# A minibinder for FtsK, one mutation at a time

Our target is the DNA translocase FtsK from Salinispora, or possibly one domain of it: MNHQPIPQDERHLLSAAAELVVDSQFGSTAMLQRKLCIGFATAAWLMDTLHEMGVVGPAVDGARDVLMRPADLLHLYATLTSR

Here is the minibinder we start from: SVEKEIKEIEKLLEEAKKLGATDKERLRVQKEYFEIIKSVEDEKEKERLLKELKGYLKIVKKRAKKRKNQ

Structure prediction before any mutation:
């Protein structure tokens, strides 16, 4: 229902969030808030976007399984780069 | 309450260890737990974040169970 174009600076955040989540195998909004120095609403949006992209699974009490392996990051980077 | 959530996390961590959660997975949870307790001042927010950490522990337990069945 709600979707937004991804602004350029949020693409950098989205890339950083994906790397953090995939490297740690830890799908947590709290981790994103702390590591990226962002508020809850922004972290939640990043996680929703990662879910739409297939990087993480559905929320379980707010946490998410990580569906993408580190080896798959090259494919993800190709999707996220705006070249 | 925060105290109730802490007690449940300790129990879930022990259960995850028994199911074969790796040292790395358990250390991640402990690190995030400490960061929440140390850094979050608002009690409602602390409780919410601890509930999220419980959700992650359920995921870690499920991962560990899957590994043993393979």
């Amino acid at each position: 229902m709600n979707h937004q174009p991804i602004p350029q600076d949020e693409r950098h955040l989205l890339s950083a969030a994906a790397e953090l989540v995939v490297d740690s195998q830890f799908g947590s909004t709290a981790m994103l808030q702390r590591k990226l120095c962002i508020g809850f609403a922004t972290a939640a949006w990043l996680m929703d976007t990662l879910h739409e992209m297939g990087v993480v699974g559905p929320a379980v009490d707010g946490a998410r399984d990580v569906l993408m392996r580190p080896a798959d990051l090259l494919h993800l980077y190709a999707t996220l780069t705006s070249r | 309450s925060v105290e109730k959530e802490i007690k449940e996390i300790e129990k879930l961590l022990e259960e995850a260890k028994k199911l074969g959660a790796t040292d790395k997975e358990r250390l991640r949870v402990q690190k995030e737990y400490f960061e929440i307790i140390k850094s979050v001042e608002d009690e409602k927010e602390k409780e919410r974040l601890l509930k999220e950490l419980k959700g992650y522990l359920k995921i870690v337990k499920k991962r560990a169970k899957k590994r043993k069945n393979q």

Every structure and every change in binding we discuss is a prediction, not a measurement.

## The middle of the binder's third helix

We begin with a quick pass on Y56V: it seems to hurt predicted binding. The binder's Tyr56 lies against the target's Phe26 and hydrogen-bonds to the backbone of neighbouring Gln25. With valine, the binder has no reliable placement, perhaps because this short, nonpolar side chain cannot bond to that loop. The starting design remains our template, the best design so far.

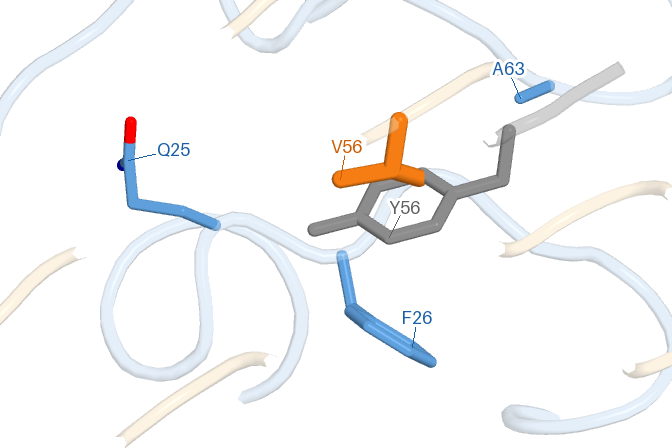
Y56V near target Gln25, Phe26 and Ala63, with the old side chain in gray, the new one in orange and target residues in blue. Only one of the repeated predictions is pictured each time, with dashes for its possible hydrogen bonds; only those that persist from model to model count as bonds in the text.

The summary for Y56N: a large predicted improvement. Asparagine keeps the contact with target Phe26, but bonds to the backbone of Gly27 instead of Gln25. A compact amide may simply fit this loop better. Other contacts shift too: the binder's Glu32 gains target Ala30 and Met31, while its Glu52 and Arg63 give up some hydrogen bonding. We carry Y56N forward.

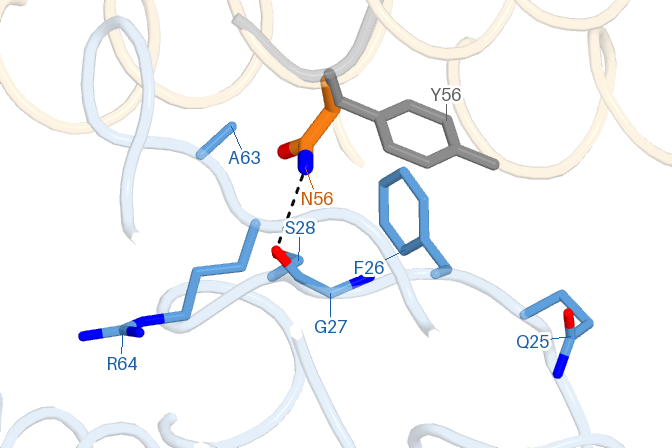
Y56N with target Gln25, Phe26, Gly27 and Ala63.

Next door, G55D is predicted to weaken binding sharply. The binder's Gly55 only grazes target Asp61 and Ala63, and with aspartate no convincing complex emerges. We can infer that a side chain crowds this loop, that its negative charge repels Asp61, or both. Glycine stays.

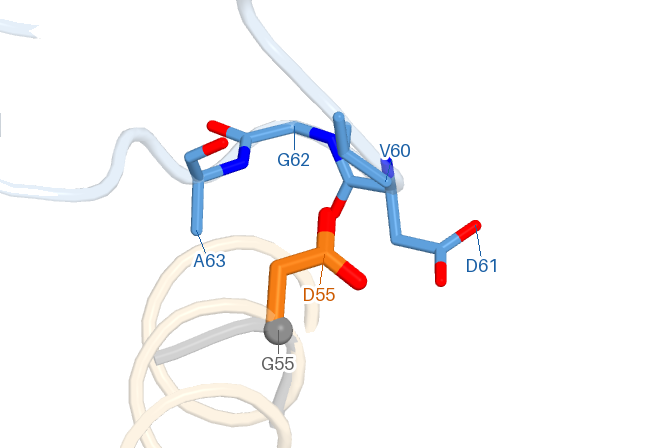
G55D laid onto the template's pose, beside target Val60, Asp61, Gly62 and Ala63.

The I59L change seems to hurt badly in the prediction. The binder's Ile59 rests on target Ala63, Arg64 and Asp65, whereas the leucine variant finds no dependable position. Both residues are hydrophobic and equal in size, so the likely issue is shape: isoleucine branches closer to the backbone. We keep it.

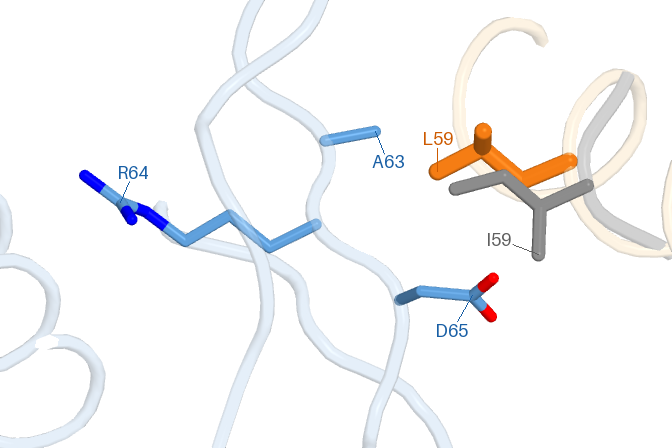
I59L with target Ala63, Arg64 and Asp65.

## Across from the target's Ala30

Introduce L49Q and what you get is an improvement in predicted binding. Leu49, earlier in the binder's third helix, sits against target Ala30. Glutamine preserves that contact and adds a hydrogen bond to target Arg34, which leucine's side chain cannot make and which plausibly explains the gain. Meanwhile, binder Asn56 picks up target Ala63, though binder Arg28 and Glu32 shed some contacts. L49Q joins Y56N in the template.

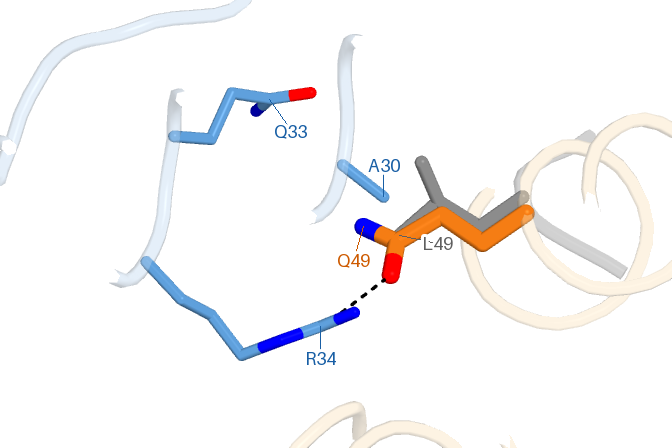
L49Q with target Ala30, Gln33 and Arg34.

## The rim and beyond

A quick pass on K24R: it looks neutral for predicted binding. Lys24, in the binder's second helix, has no lasting contact with the target, and arginine merely brushes target Asp23. The charge is the same and no salt bridge forms, so we leave the template alone.

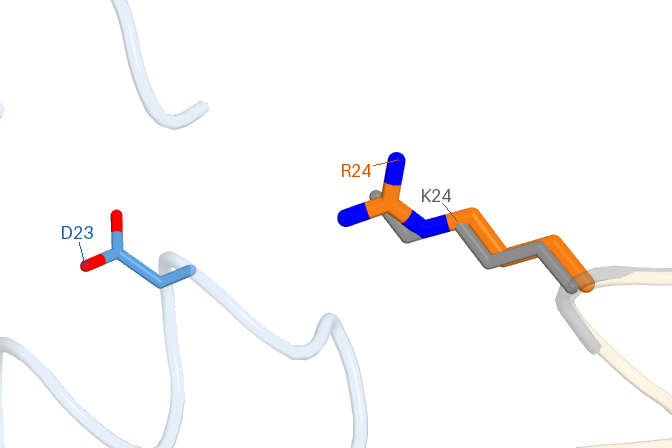
K24R with target Asp23.

Our summary for L19A: a neutral change, as computed. Neither leucine nor alanine at this spot in the binder's first helix holds on to the target, which is presumably why trimming it matters so little. We do not carry it forward.

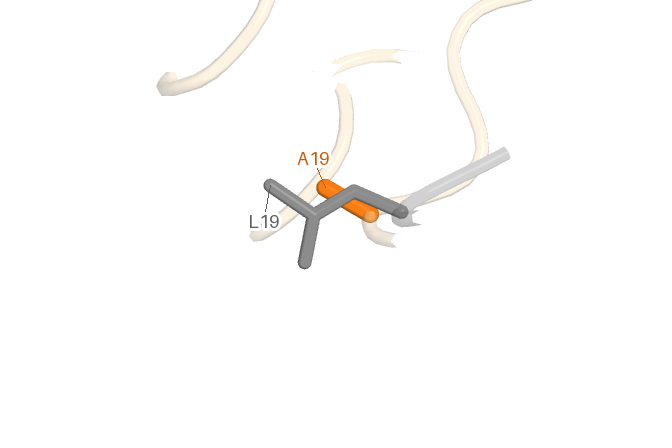
L19A, with no target residue close enough to be drawn.

## Around the target helix at Thr29 to Arg34

E32Q greatly weakens modelled binding. Glu32, on the binder's second helix, leans on target Phe26 and Met31 and forms a salt bridge with Arg34. The glutamine variant cannot be placed with any certainty. Notice that the shape is nearly the same, so the missing negative charge is the natural suspect. The template stands.

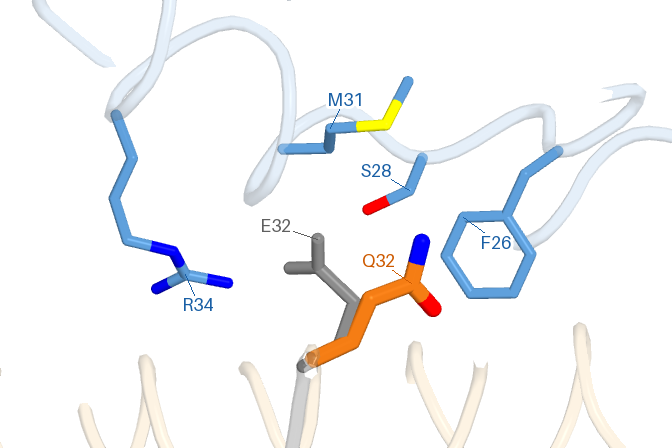
E32Q laid onto the template's pose, with target Phe26, Ser28, Met31 and Arg34.

The E52Q change seems to do serious harm to predicted binding. In the binder's third helix, Glu52 nestles against target Ser28, Thr29 and Ala63, bonding to the Thr29 side chain and the backbone of Thr29 and Ala30. With glutamine, no clear binding arrangement appears. Exposed backbone NH groups at the start of a helix welcome a carboxylate, and a neutral amide is probably a poor substitute. Glu52 stays.

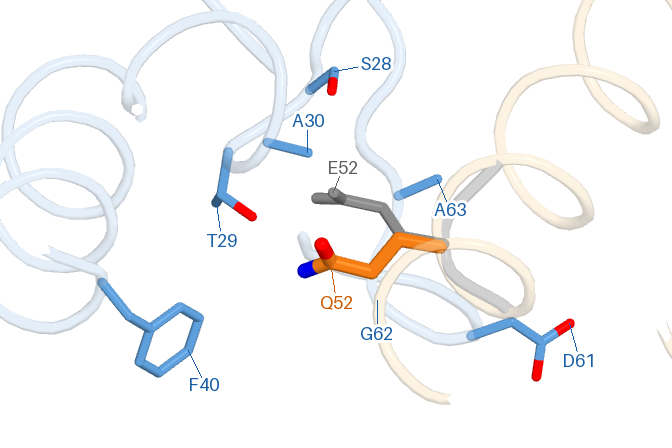
E52Q laid onto the template's pose, with target residues including Ser28, Thr29, Ala30 and Ala63.

Introduce E35H and you get a steep decline in predicted binding. Histidine, on the binder's second helix, still lies against target Arg34 as glutamate does. But binder Gln49 loses its hydrogen bond to that arginine, and binder Glu52 and Asn56 lose touch with target Ala63. New contacts with target Met31 and Phe26 evidently do not compensate. An acid here may help hold Arg34 in place, and we keep the glutamate.

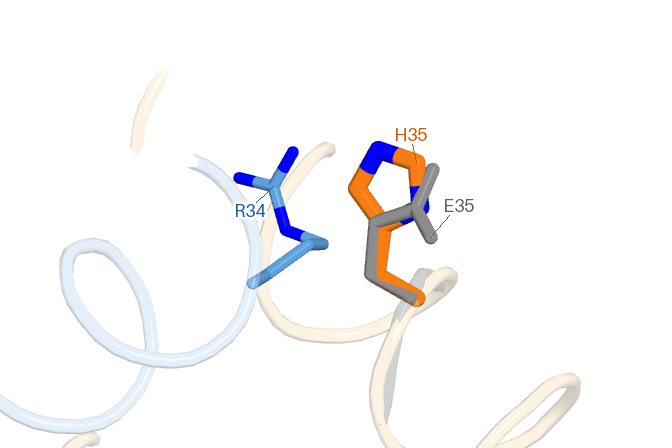
E35H with target Arg34.

## Around the target's Phe26

Now a quick pass on V60I: it seems to help predicted binding. Val60, in the binder's third helix, makes no consistent target contact, and the larger isoleucine just reaches target Phe26. Farther away, binder Arg48 gains a hydrogen bond to target Thr29, and binder Glu52 bonds to target Ser28 and meets Gly62. The direct contact is so light that the benefit may come from a subtle reseating of the helix. V60I enters the template.

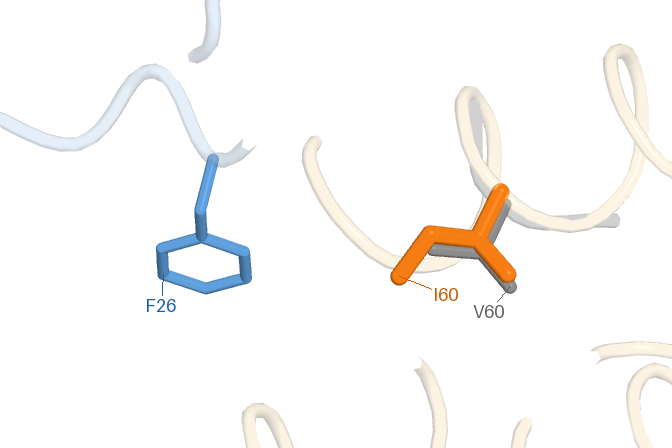
V60I with target Phe26.

The summary for E32R: a major predicted setback. The binder's Glu32 pairs with target Arg34 while touching Phe26 and Met31, and with arginine the complex has no trustworthy structure. A longer, positive side chain would be expected to repel Arg34, which fits our reading of E32Q. The template is unchanged.

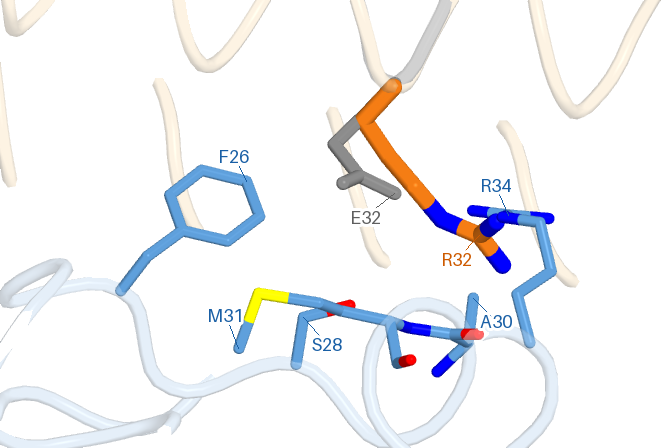
E32R laid onto the template's pose, with target residues including Phe26, Met31 and Arg34.

V29A leaves predicted binding about where it is. In the binder's second helix, valine and alanine both just skim target Phe26. Binder Arg28 gains contact with target Met31 and binder Ile60 settles against Phe26, while binder Glu52 loses its bond to target Ser28 and its contact with Gly62. These shifts may cancel out, and we stay with valine.

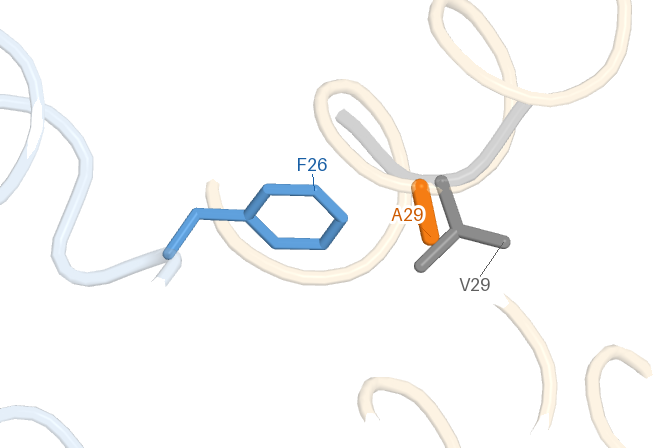
V29A with target Phe26.

The E32N change seems to hurt a great deal in the computed result. Asparagine still touches target Phe26, but it loses Met31, and the salt bridge to Arg34 becomes an ordinary hydrogen bond. The binder's Glu52 and Asn56 also lose contacts. Taken with the glutamine and arginine rounds, this suggests that polarity is not enough: the position seems to need negative charge, and perhaps glutamate's reach. Glu32 remains.

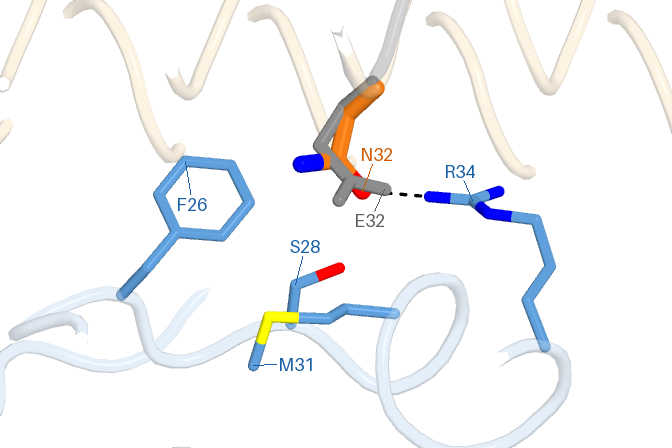
E32N with target Phe26, Ser28, Met31 and Arg34.

## The flanks, by the target's Asp65 and Arg34

Introduce R63T and what you get is a large drop in predicted binding. Arg63, late in the binder's third helix, links two target loops through a hydrogen bond to the Gln25 backbone and a salt bridge with Asp65. Threonine holds neither, presumably because it is short and uncharged. Binder Arg48 and Glu52 also lose hydrogen bonds, to target Thr29 and Ser28 respectively. We keep arginine.

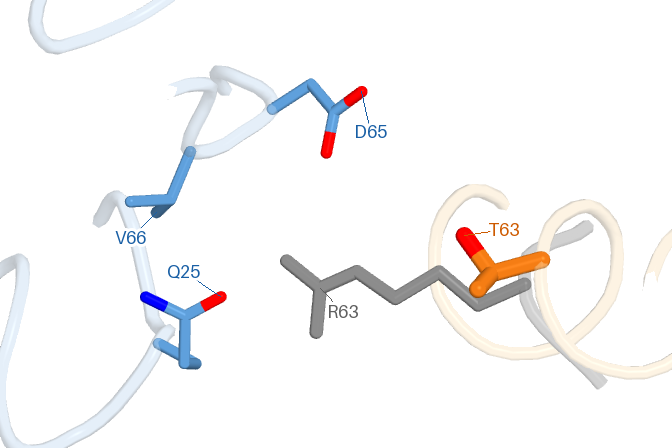
R63T with target Gln25, Asp65 and Val66.

A quick pass on I36Y: it seems to hurt predicted binding severely. Ile36, in the binder's second helix, makes only glancing contact with target Arg34, yet the tyrosine variant has no well-defined place on the target. That contact alone does not explain the result, although a bulky ring might crowd the arginine or disturb the binder's own packing. Isoleucine stays.

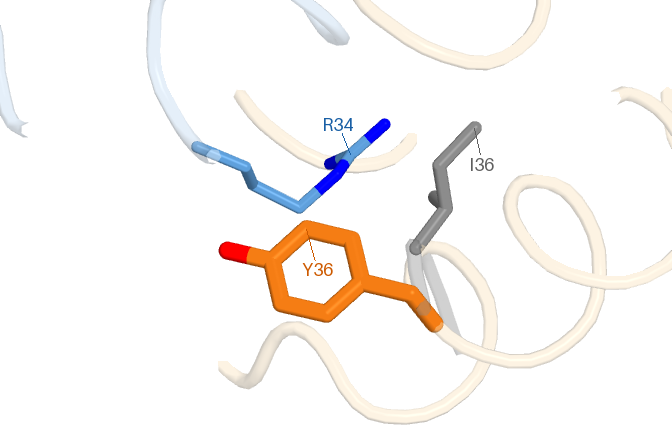
I36Y laid onto the template's pose, with target Arg34.

## The whole interface

Our best design carries L49Q, Y56N and V60I. It is predicted to bind far better than the starting design, with a confidently modelled interface.

Here is its sequence: SVEKEIKEIEKLLEEAKKLGATDKERLRVQKEYFEIIKSVEDEKEKERQLKELKGNLKIIKKRAKKRKNQ

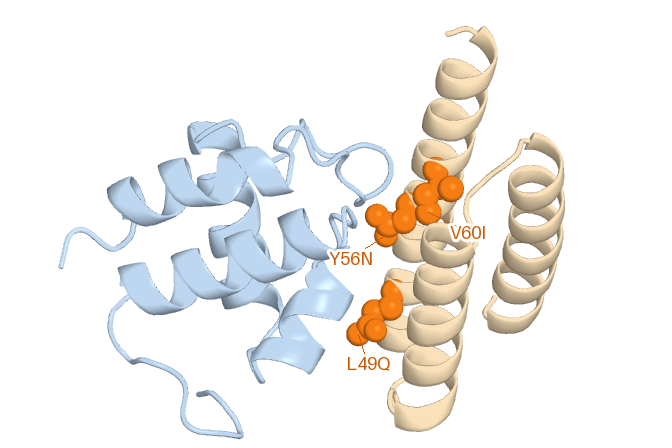
The final complex, with the target in pale blue, the binder in pale orange and the side chains from L49Q, Y56N and V60I as orange spheres.

So what does this target want? Around its Arg34, the predictions favor acidic and polar partners on the binder: Glu32 for the salt bridge, Glu35 alongside, and Gln49 for a hydrogen bond. Along the target's stretch from Gly27 to Ala30, they favor side chains that bond to backbone, namely a compact Asn56 and a charged Glu52.

The target's Phe26 is surrounded by the binder's Arg28, Glu32, Leu53 and Asn56, with isoleucine preferred to valine nearby at position 60. Along the target loop from Asp61 to Asp65, the predictions favor a tiny Gly55, the particular shape of Ile59 and a long, positive Arg63. Binder Arg48 and Lys58 add polar contacts, though no round tests them.

As for what to avoid, the predictions argue against removing the binder's charges at 32, 35, 52 or 63, and against aspartate at 55, valine at 56, leucine at 59 or tyrosine at 36. The mutations tried at 19, 24 and 29 make little difference, but at the centre of this interface, even a conservative swap can carry a large predicted cost.